Student: The target is a transposase DDE domain-containing protein from Rhodospirillales, with this sequence: MLVLTRVKIGVGGHPIDDLVSDLFSDKAAAQIIGRDYIQSTRDPFTIRKKMDSLLQVISGYDAPTKKRTVKKLIKHDFITARVVIVNGWVLSETEVTLCTLALTS

The starting minibinder is: MTKEEEEKLKKLYAELINEIFEYLEENGIDFLYARSKFLKIKPKNMTPEENFKKFLEFIKELKK

Backbone model:
């Protein structure tokens, strides 16, 4: 039985899609980073938890507030050295989490 | 690279990138905008040091 309600149809206006577009002028580039991060980390449970946590943190905010909140989270990651190295990039954990979220949209 | 060396590298560049973040925002340049424009260059086979140097060069061009 096909479960259509479980299939993400590309309906515009999802808050994460707008945020990814603002953060990454090239969604394909974000997706490449996300794939490389998942492949190198090989810890899908932790990645899923970080994705869910980020979505929960920004839940209910309008787009400008989502962007400001994400910038604060990125800043905090750099302050606490919560970073990863992907393809020579030193990226905050929030940035790579956004890249993995770009794969789901 | 050992885990110790990797953690030192992460800490070093996290501090340097945070300084860039502060600099850009204080000068009215959105960090996320600058980051996304530089990301499109997609450096390959680069060390974190090489990547960071290219990011600095990119930031200098944005100031013009």
């Amino acid at each position: 039985m096909l479960v259509l309600t479980r299939v993400k149809i590309g309906v515009g206006g999802h808050p994460i899609d707008d945020l990814v577009s603002d953060l990454f002028s090239d969604k394909a580039a974000a997706q490449i980073i996300g794939r490389d991060y998942i492949q190198s980390t090989r810890d899908p449970f932790t990645i899923r938890k970080k994705m869910d946590s980020l979505l929960q943190v920004i839940s209910g905010y309008d787009a400008p507030t989502k962007k400001r909140t994400v910038k604060k989270l990125i800043k905090h990651d750099f302050i606490t050295a919560r970073v990863v190295i992907v393809n020579g990039w030193v990226l905050s954990e929030t940035e790579v989490t956004l890249c993995t979220l770009a794969l789901t949209s | 690279m050992t885990k110790e060396e990797e953690e030192k590298l992460k800490k070093l560049y996290a501090e340097l990138i945070n300084e860039i973040f502060e600099y850009l925002e204080e000068n009215g340049i959105d960090f996320l905008y600058a980051r996304s424009k530089f990301l499109k260059i997609k450096p390959k086979n680069m060390t974190p040091e090489e990547n960071f140097k290219k990011f600095l060069e990119f930031i200098k061009e944005l100031k013009k």

Tutor: Every structure and effect we discuss is computed by a prediction model rather than measured.

Student: In the binder's third helix, Asn51 rests against target Gly88 and Trp89. What does N51D do?

Tutor: Predicted binding is much weaker. Asp51 hydrogen-bonds to the backbone of target Val90, but the binder shifts and its Lys10 leaves target Val83 and Ile85. A charge may fit poorly beside this largely nonpolar strand.

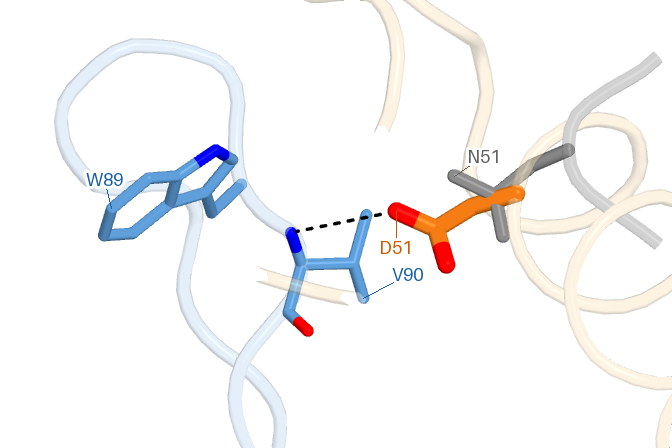
N51D near target Trp89 and Val90, with the old binder laid onto the new pose, the old side chain gray, the new one orange and target residues blue. Each close-up shows one of several predicted models, with close polar atoms joined by dashes; the discussion ignores those that don't recur across predictions.

Student: In the second helix, Lys37 grazes target Ser25, and Leu39 packs against target Phe24 and Trp89. What about K37E with L39M?

Tutor: Predicted binding is stronger, so this mutant becomes the parent sequence. Glu37 hydrogen-bonds to Ser25, while Met39 keeps both aromatic partners and adds target Ile33 and Cys99. Flexible methionine may fill the pocket better, though either mutation could explain the gain.

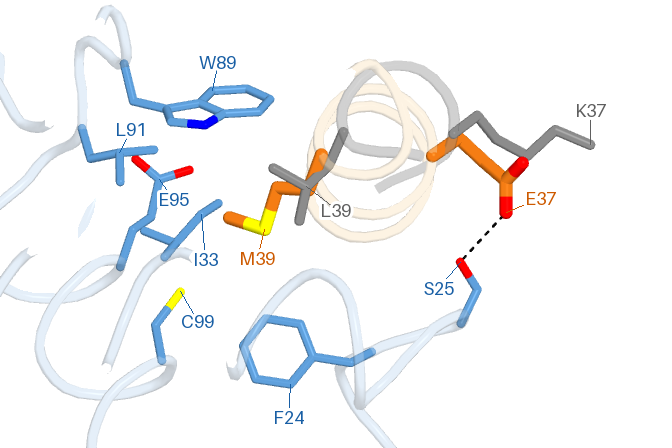
L39M and K37E with target Phe24, Ser25, Ile33, Trp89 and Cys99.

Student: Ala14, in the first helix, now touches target Ile79. How does A14H fare?

Tutor: It gives much weaker predicted binding. His14 finds no stable partner, and binder residues 6, 9 and 10 lose contacts with the target. The ring is probably too bulky for this spot.

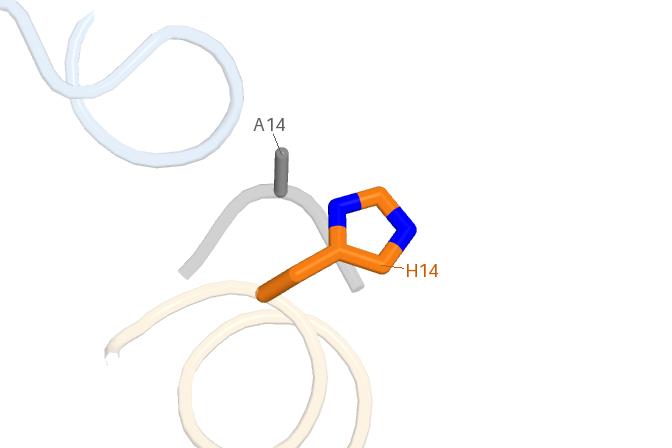
A14H, with the old binder laid onto the new pose and no target residue close enough to draw.

Student: Binder Ser36 hydrogen-bonds to target Ser25, and Asn51 still meets Gly88 and Trp89. What if S36N and N51R come together?

Tutor: Predicted binding weakens, and the binder repositions. Asn36 bonds to the backbone of target Leu23 instead, and Arg51 to that of target Asn87. Either larger side chain might push the binder out of place.

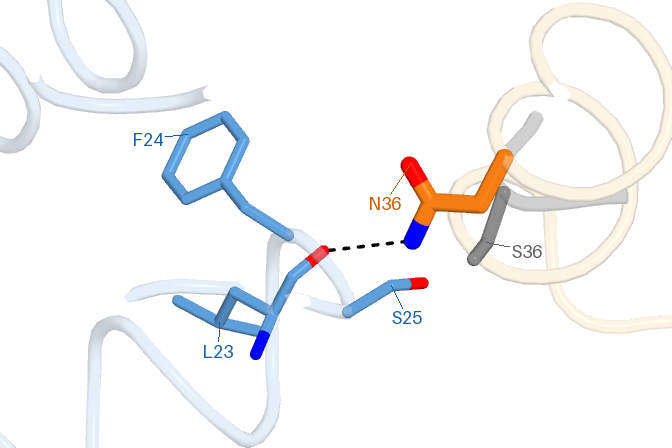
S36N near target Leu23, Phe24 and Ser25, with the old binder laid onto the new pose.

Student: Phe21, in the first helix, lies against target Lys71 and Lys75. And F21H?

Tutor: Predicted binding is about the same, and the parent sequence stays. His21 retains the Lys75 contact, suggesting that a smaller, more polar ring is adequate here.

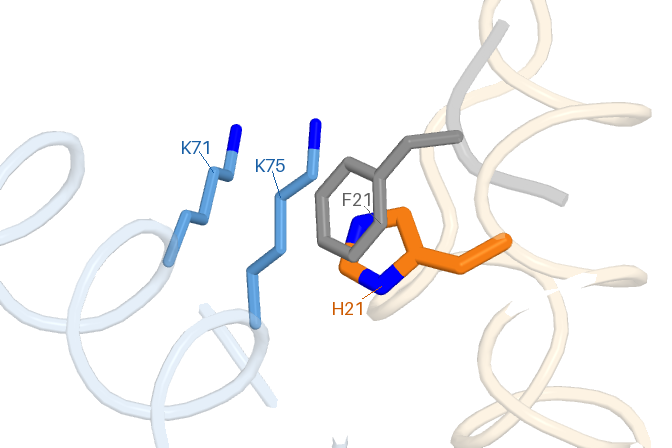
F21H beside target Lys71 and Lys75.

Student: With binder Ala14 on Ile79 and Phe21 on those lysines, what follows from A14K plus F21Y?

Tutor: Much weaker predicted binding. Tyr21 touches target Lys75 and Phe78, but Lys14 has no lasting contact. That echoes His14 and suggests crowding, although tyrosine may contribute.

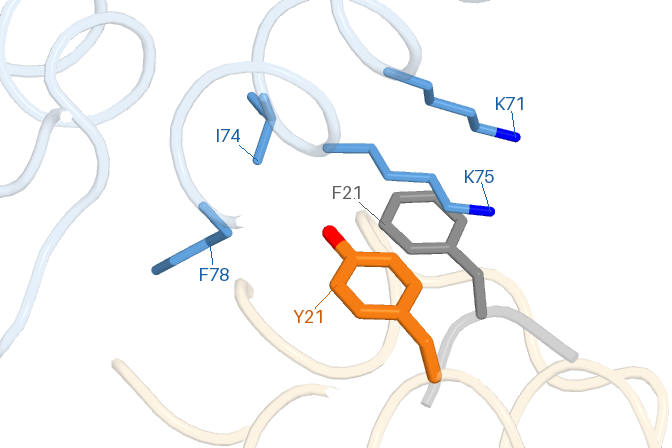
F21Y with target Lys71, Ile74, Lys75 and Phe78.

Student: Asp30, in the loop after the first helix, forms a salt bridge with target Lys71. Does D30E change anything?

Tutor: Predicted binding gets weaker. Glu30 keeps the charge but loses the bridge, presumably because the extra carbon misplaces its carboxylate.

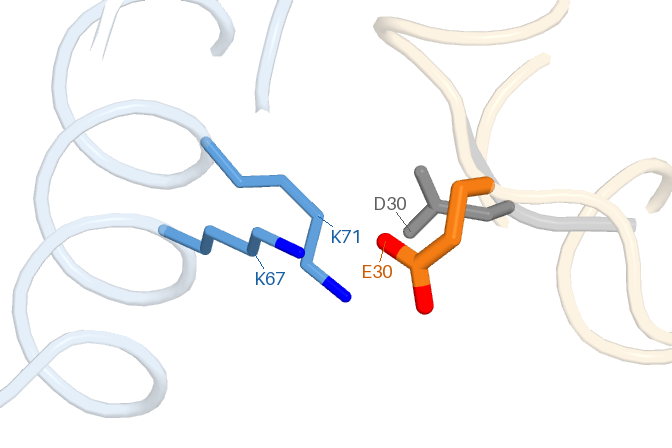
D30E near target Lys67 and Lys71.

Student: What about D30L at that same bridge, together with F38L, where the binder's phenylalanine meets target Trp89?

Tutor: This mutant is predicted to bind more weakly. Leu38 still touches Trp89, while uncharged Leu30 holds on to nothing. Losing the bridge is a plausible cause, but so is giving up the aromatic ring.

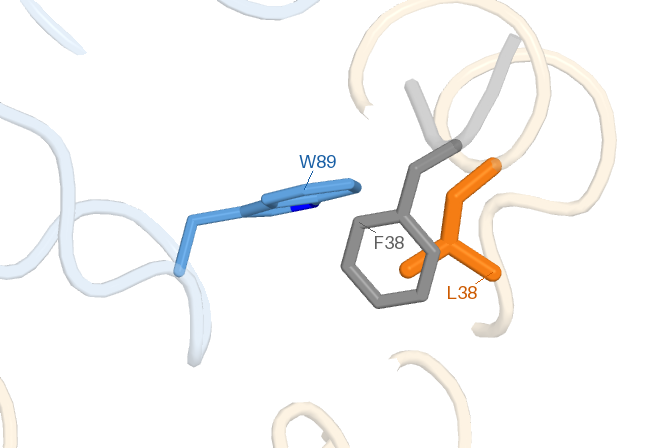
F38L beside target Trp89.

Student: Binder Arg35 pairs with target Glu95 and hydrogen-bonds to the backbone of target Val90. Nearby, Phe38 sits on Trp89. How do R35Y and F38Y do?

Tutor: Predicted binding is far weaker, and the binder has no reliable placement from which to read contacts. Tyrosine cannot replace arginine's salt bridge, which may matter, but the two mutations aren't separated.

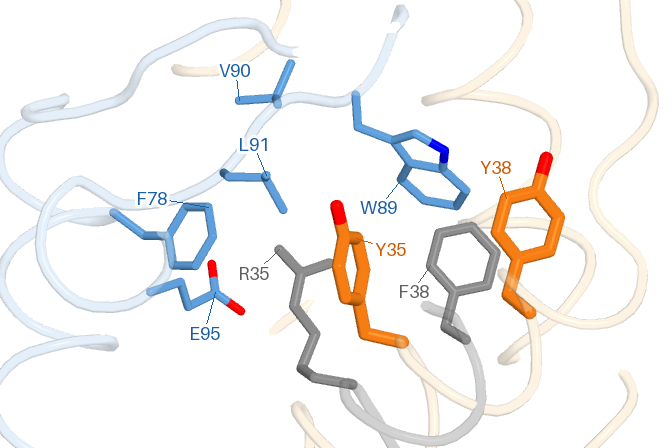
R35Y and F38Y with target Phe78, Trp89, Val90 and Glu95.

Student: Phe31 begins the second helix and contacts target Ile74. What happens with F31S?

Tutor: Predicted binding strengthens, and F31S joins the parent sequence. Ser31 only brushes target Lys71, but binder Ala14 gains target Phe78 and Ile17 gains target Val90. Removing the ring may let the first helix settle differently, though it also loses some contacts.

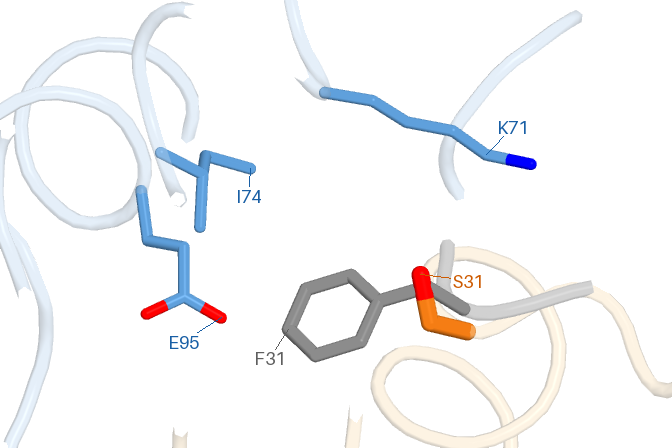
F31S near target Lys71, Ile74 and Glu95.

Student: Binder Met39 sits among target Phe24, Ile33 and Trp89. What does M39N give?

Tutor: The prediction is for much weaker binding. Asn39 touches Ile33 and hydrogen-bonds to Trp89, but no longer packs against either aromatic ring. A short polar group probably leaves this hydrophobic pocket underfilled.

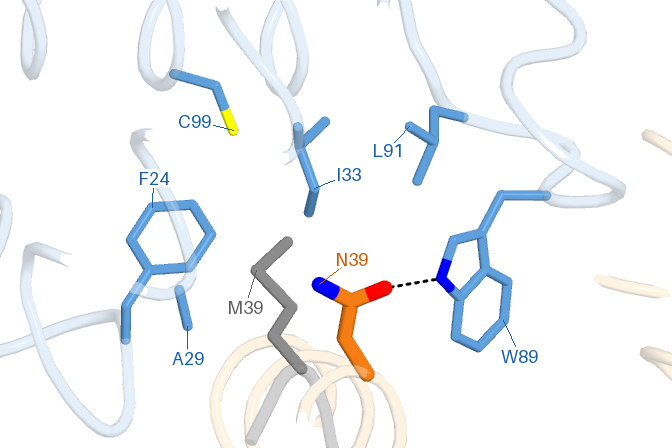
M39N among target Phe24, Ile33 and Trp89.

Student: Suppose M39F goes into that pocket, along with N18Q, where the first helix touches target Phe78?

Tutor: Predicted binding comes out weaker. Gln18 keeps Phe78, and Phe39 keeps the pocket contacts while adding target Leu91. However, binder Glu22 loses its salt bridge to target Lys75. That loss or the stiffer ring could be responsible.

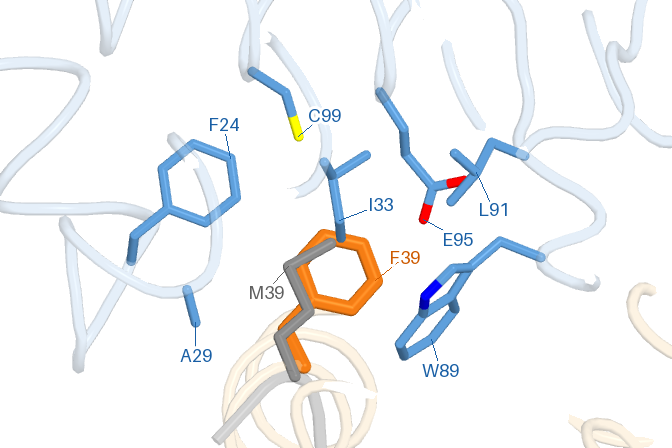
M39F among target Phe24, Ile33, Trp89 and Leu91.

Student: Binder Ile17 packs against target Phe78 and Val90, and Lys40 against target Asp26. What about I17L with K40S?

Tutor: Stronger predicted binding makes this mutant the parent sequence. Both new residues keep the old partners, so the contacts don't explain it. Leucine generally suits helices better than isoleucine does, but neither mutation is tested alone.

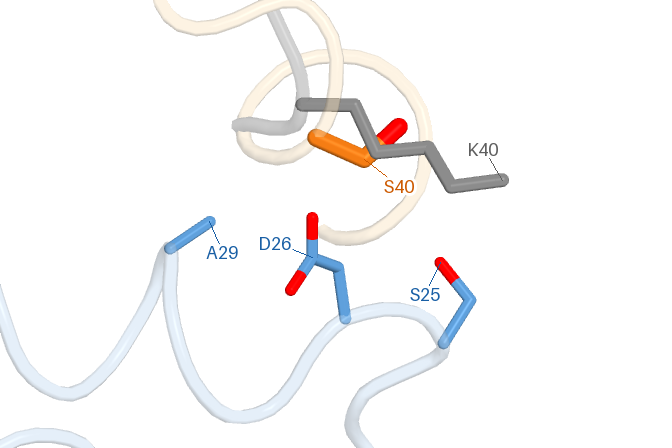
K40S near target Ser25, Asp26 and Ala29.

Student: Binder Glu25 bridges to target Lys71, and Met39 occupies its pocket. How does E25Y with M39Y turn out?

Tutor: Predicted binding is much weaker. Tyr25 has no consistent partner, and Tyr39 leaves Phe24 and hydrogen-bonds to target Asp36. Binder Asp30 also loses target Lys67. Both the broken bridges and a poor pocket fit may count.

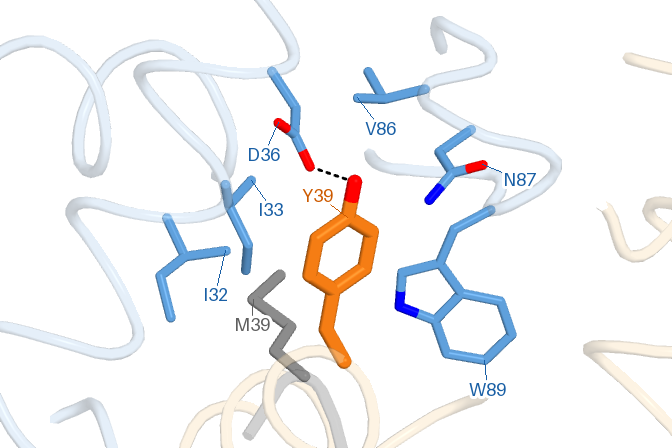
M39Y near target Ile32, Ile33, Asp36, Asn87 and Trp89, with the old binder laid onto the new pose.

Student: Leu32, in the binder's second helix, nestles against target Lys67, Val70 and Lys71. And L32Q?

Tutor: That weakens predicted binding. Gln32 only skims target Leu23, Lys71, Ile74 and Glu95. Valine and the lysines' carbon chains likely offer a greasy surface that suits an amide poorly.

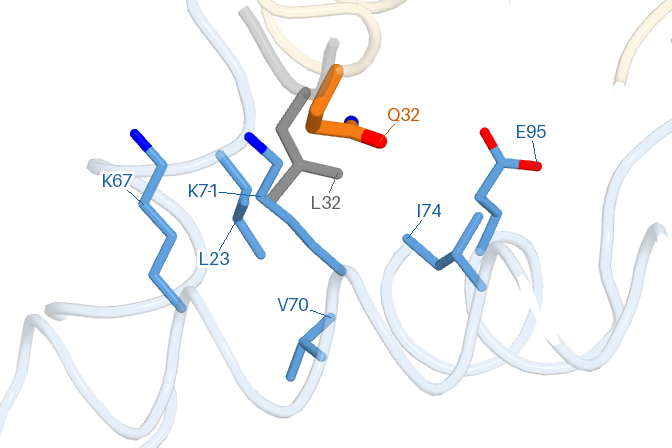
L32Q with target Leu23, Lys67, Val70, Lys71, Ile74 and Glu95.

Student: Binder Leu17 contacts target Phe78 and Val90, and Ser40 contacts target Asp26. What do L17I and S40T do?

Tutor: Together they give weaker predicted binding. Both keep their partners, though binder Ser36 loses a hydrogen bond to the backbone of target Leu23. Both new side chains branch near the backbone, which may disfavor the helices.

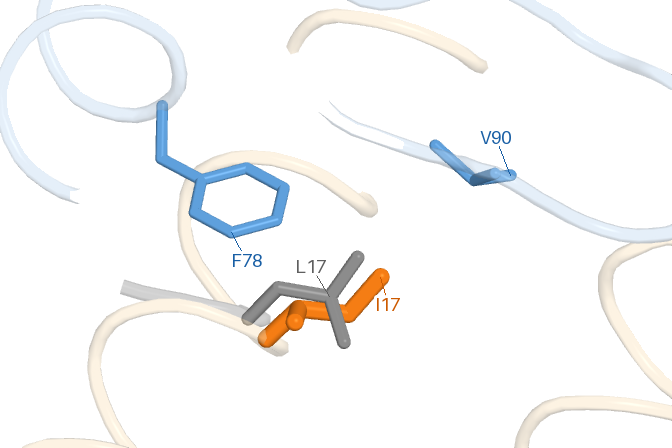
L17I against target Phe78 and Val90.

Student: What if L17I, on that same patch, accompanies L32I, where the binder meets target Lys67, Val70 and Lys71?

Tutor: Again, predicted binding is weaker. Ile17 keeps its partners, while Ile32 trades Lys67 and Val70 for target Leu23 and Ile74. Both mutants restoring Ile17 fall behind, which hints at a preference for leucine without isolating it.

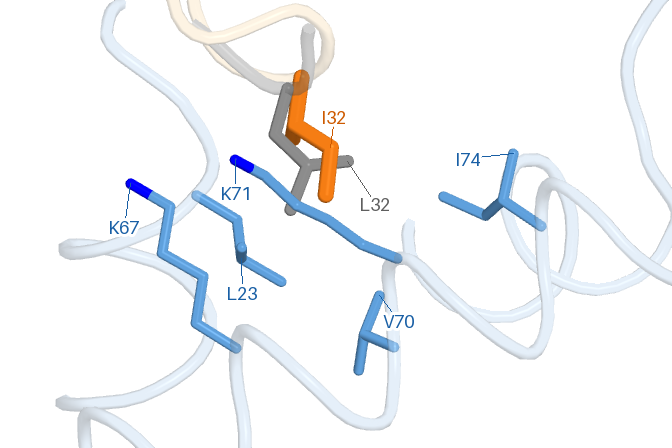
L32I among target Leu23, Lys67, Val70, Lys71 and Ile74.

Student: Which design is best overall?

Tutor: The one carrying I17L, F31S, K37E, L39M and K40S, with a confidently modelled interface and much stronger predicted binding than the start: MTKEEEEKLKKLYAELLNEIFEYLEENGIDSLYARSEFMSIKPKNMTPEENFKKFLEFIKELKK

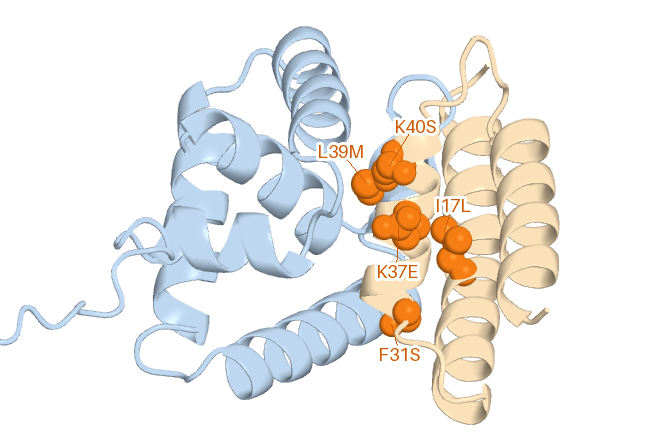
The final complex, with the target pale blue, the binder pale orange and side chains that differ from the start as orange spheres.

Student: So what does this target want from a binder?

Tutor: The predictions favor a hydrophobic center: flexible Met39 among target Phe24, Ile33 and Trp89, Leu32 against target Val70 and its neighboring lysines, and probably Leu17 on target Phe78 and Val90. Binder Phe38 also covers Trp89.

Around that, they favor well-placed charges, with Asp30 and Glu25 facing target Lys67 and Lys71, and Arg35 facing target Glu95. Binder Ser36 and Glu37 supply hydrogen bonds to target Ser25. Of these polar positions, only 30 is tested alone.

They also favor small residues at binder positions 14 and 31 and neutral asparagine at 51, while 21 tolerates histidine. Avoid bulk at 14, polar amides at 32 or 39, a charge at 51, and lengthening or neutralizing Asp30.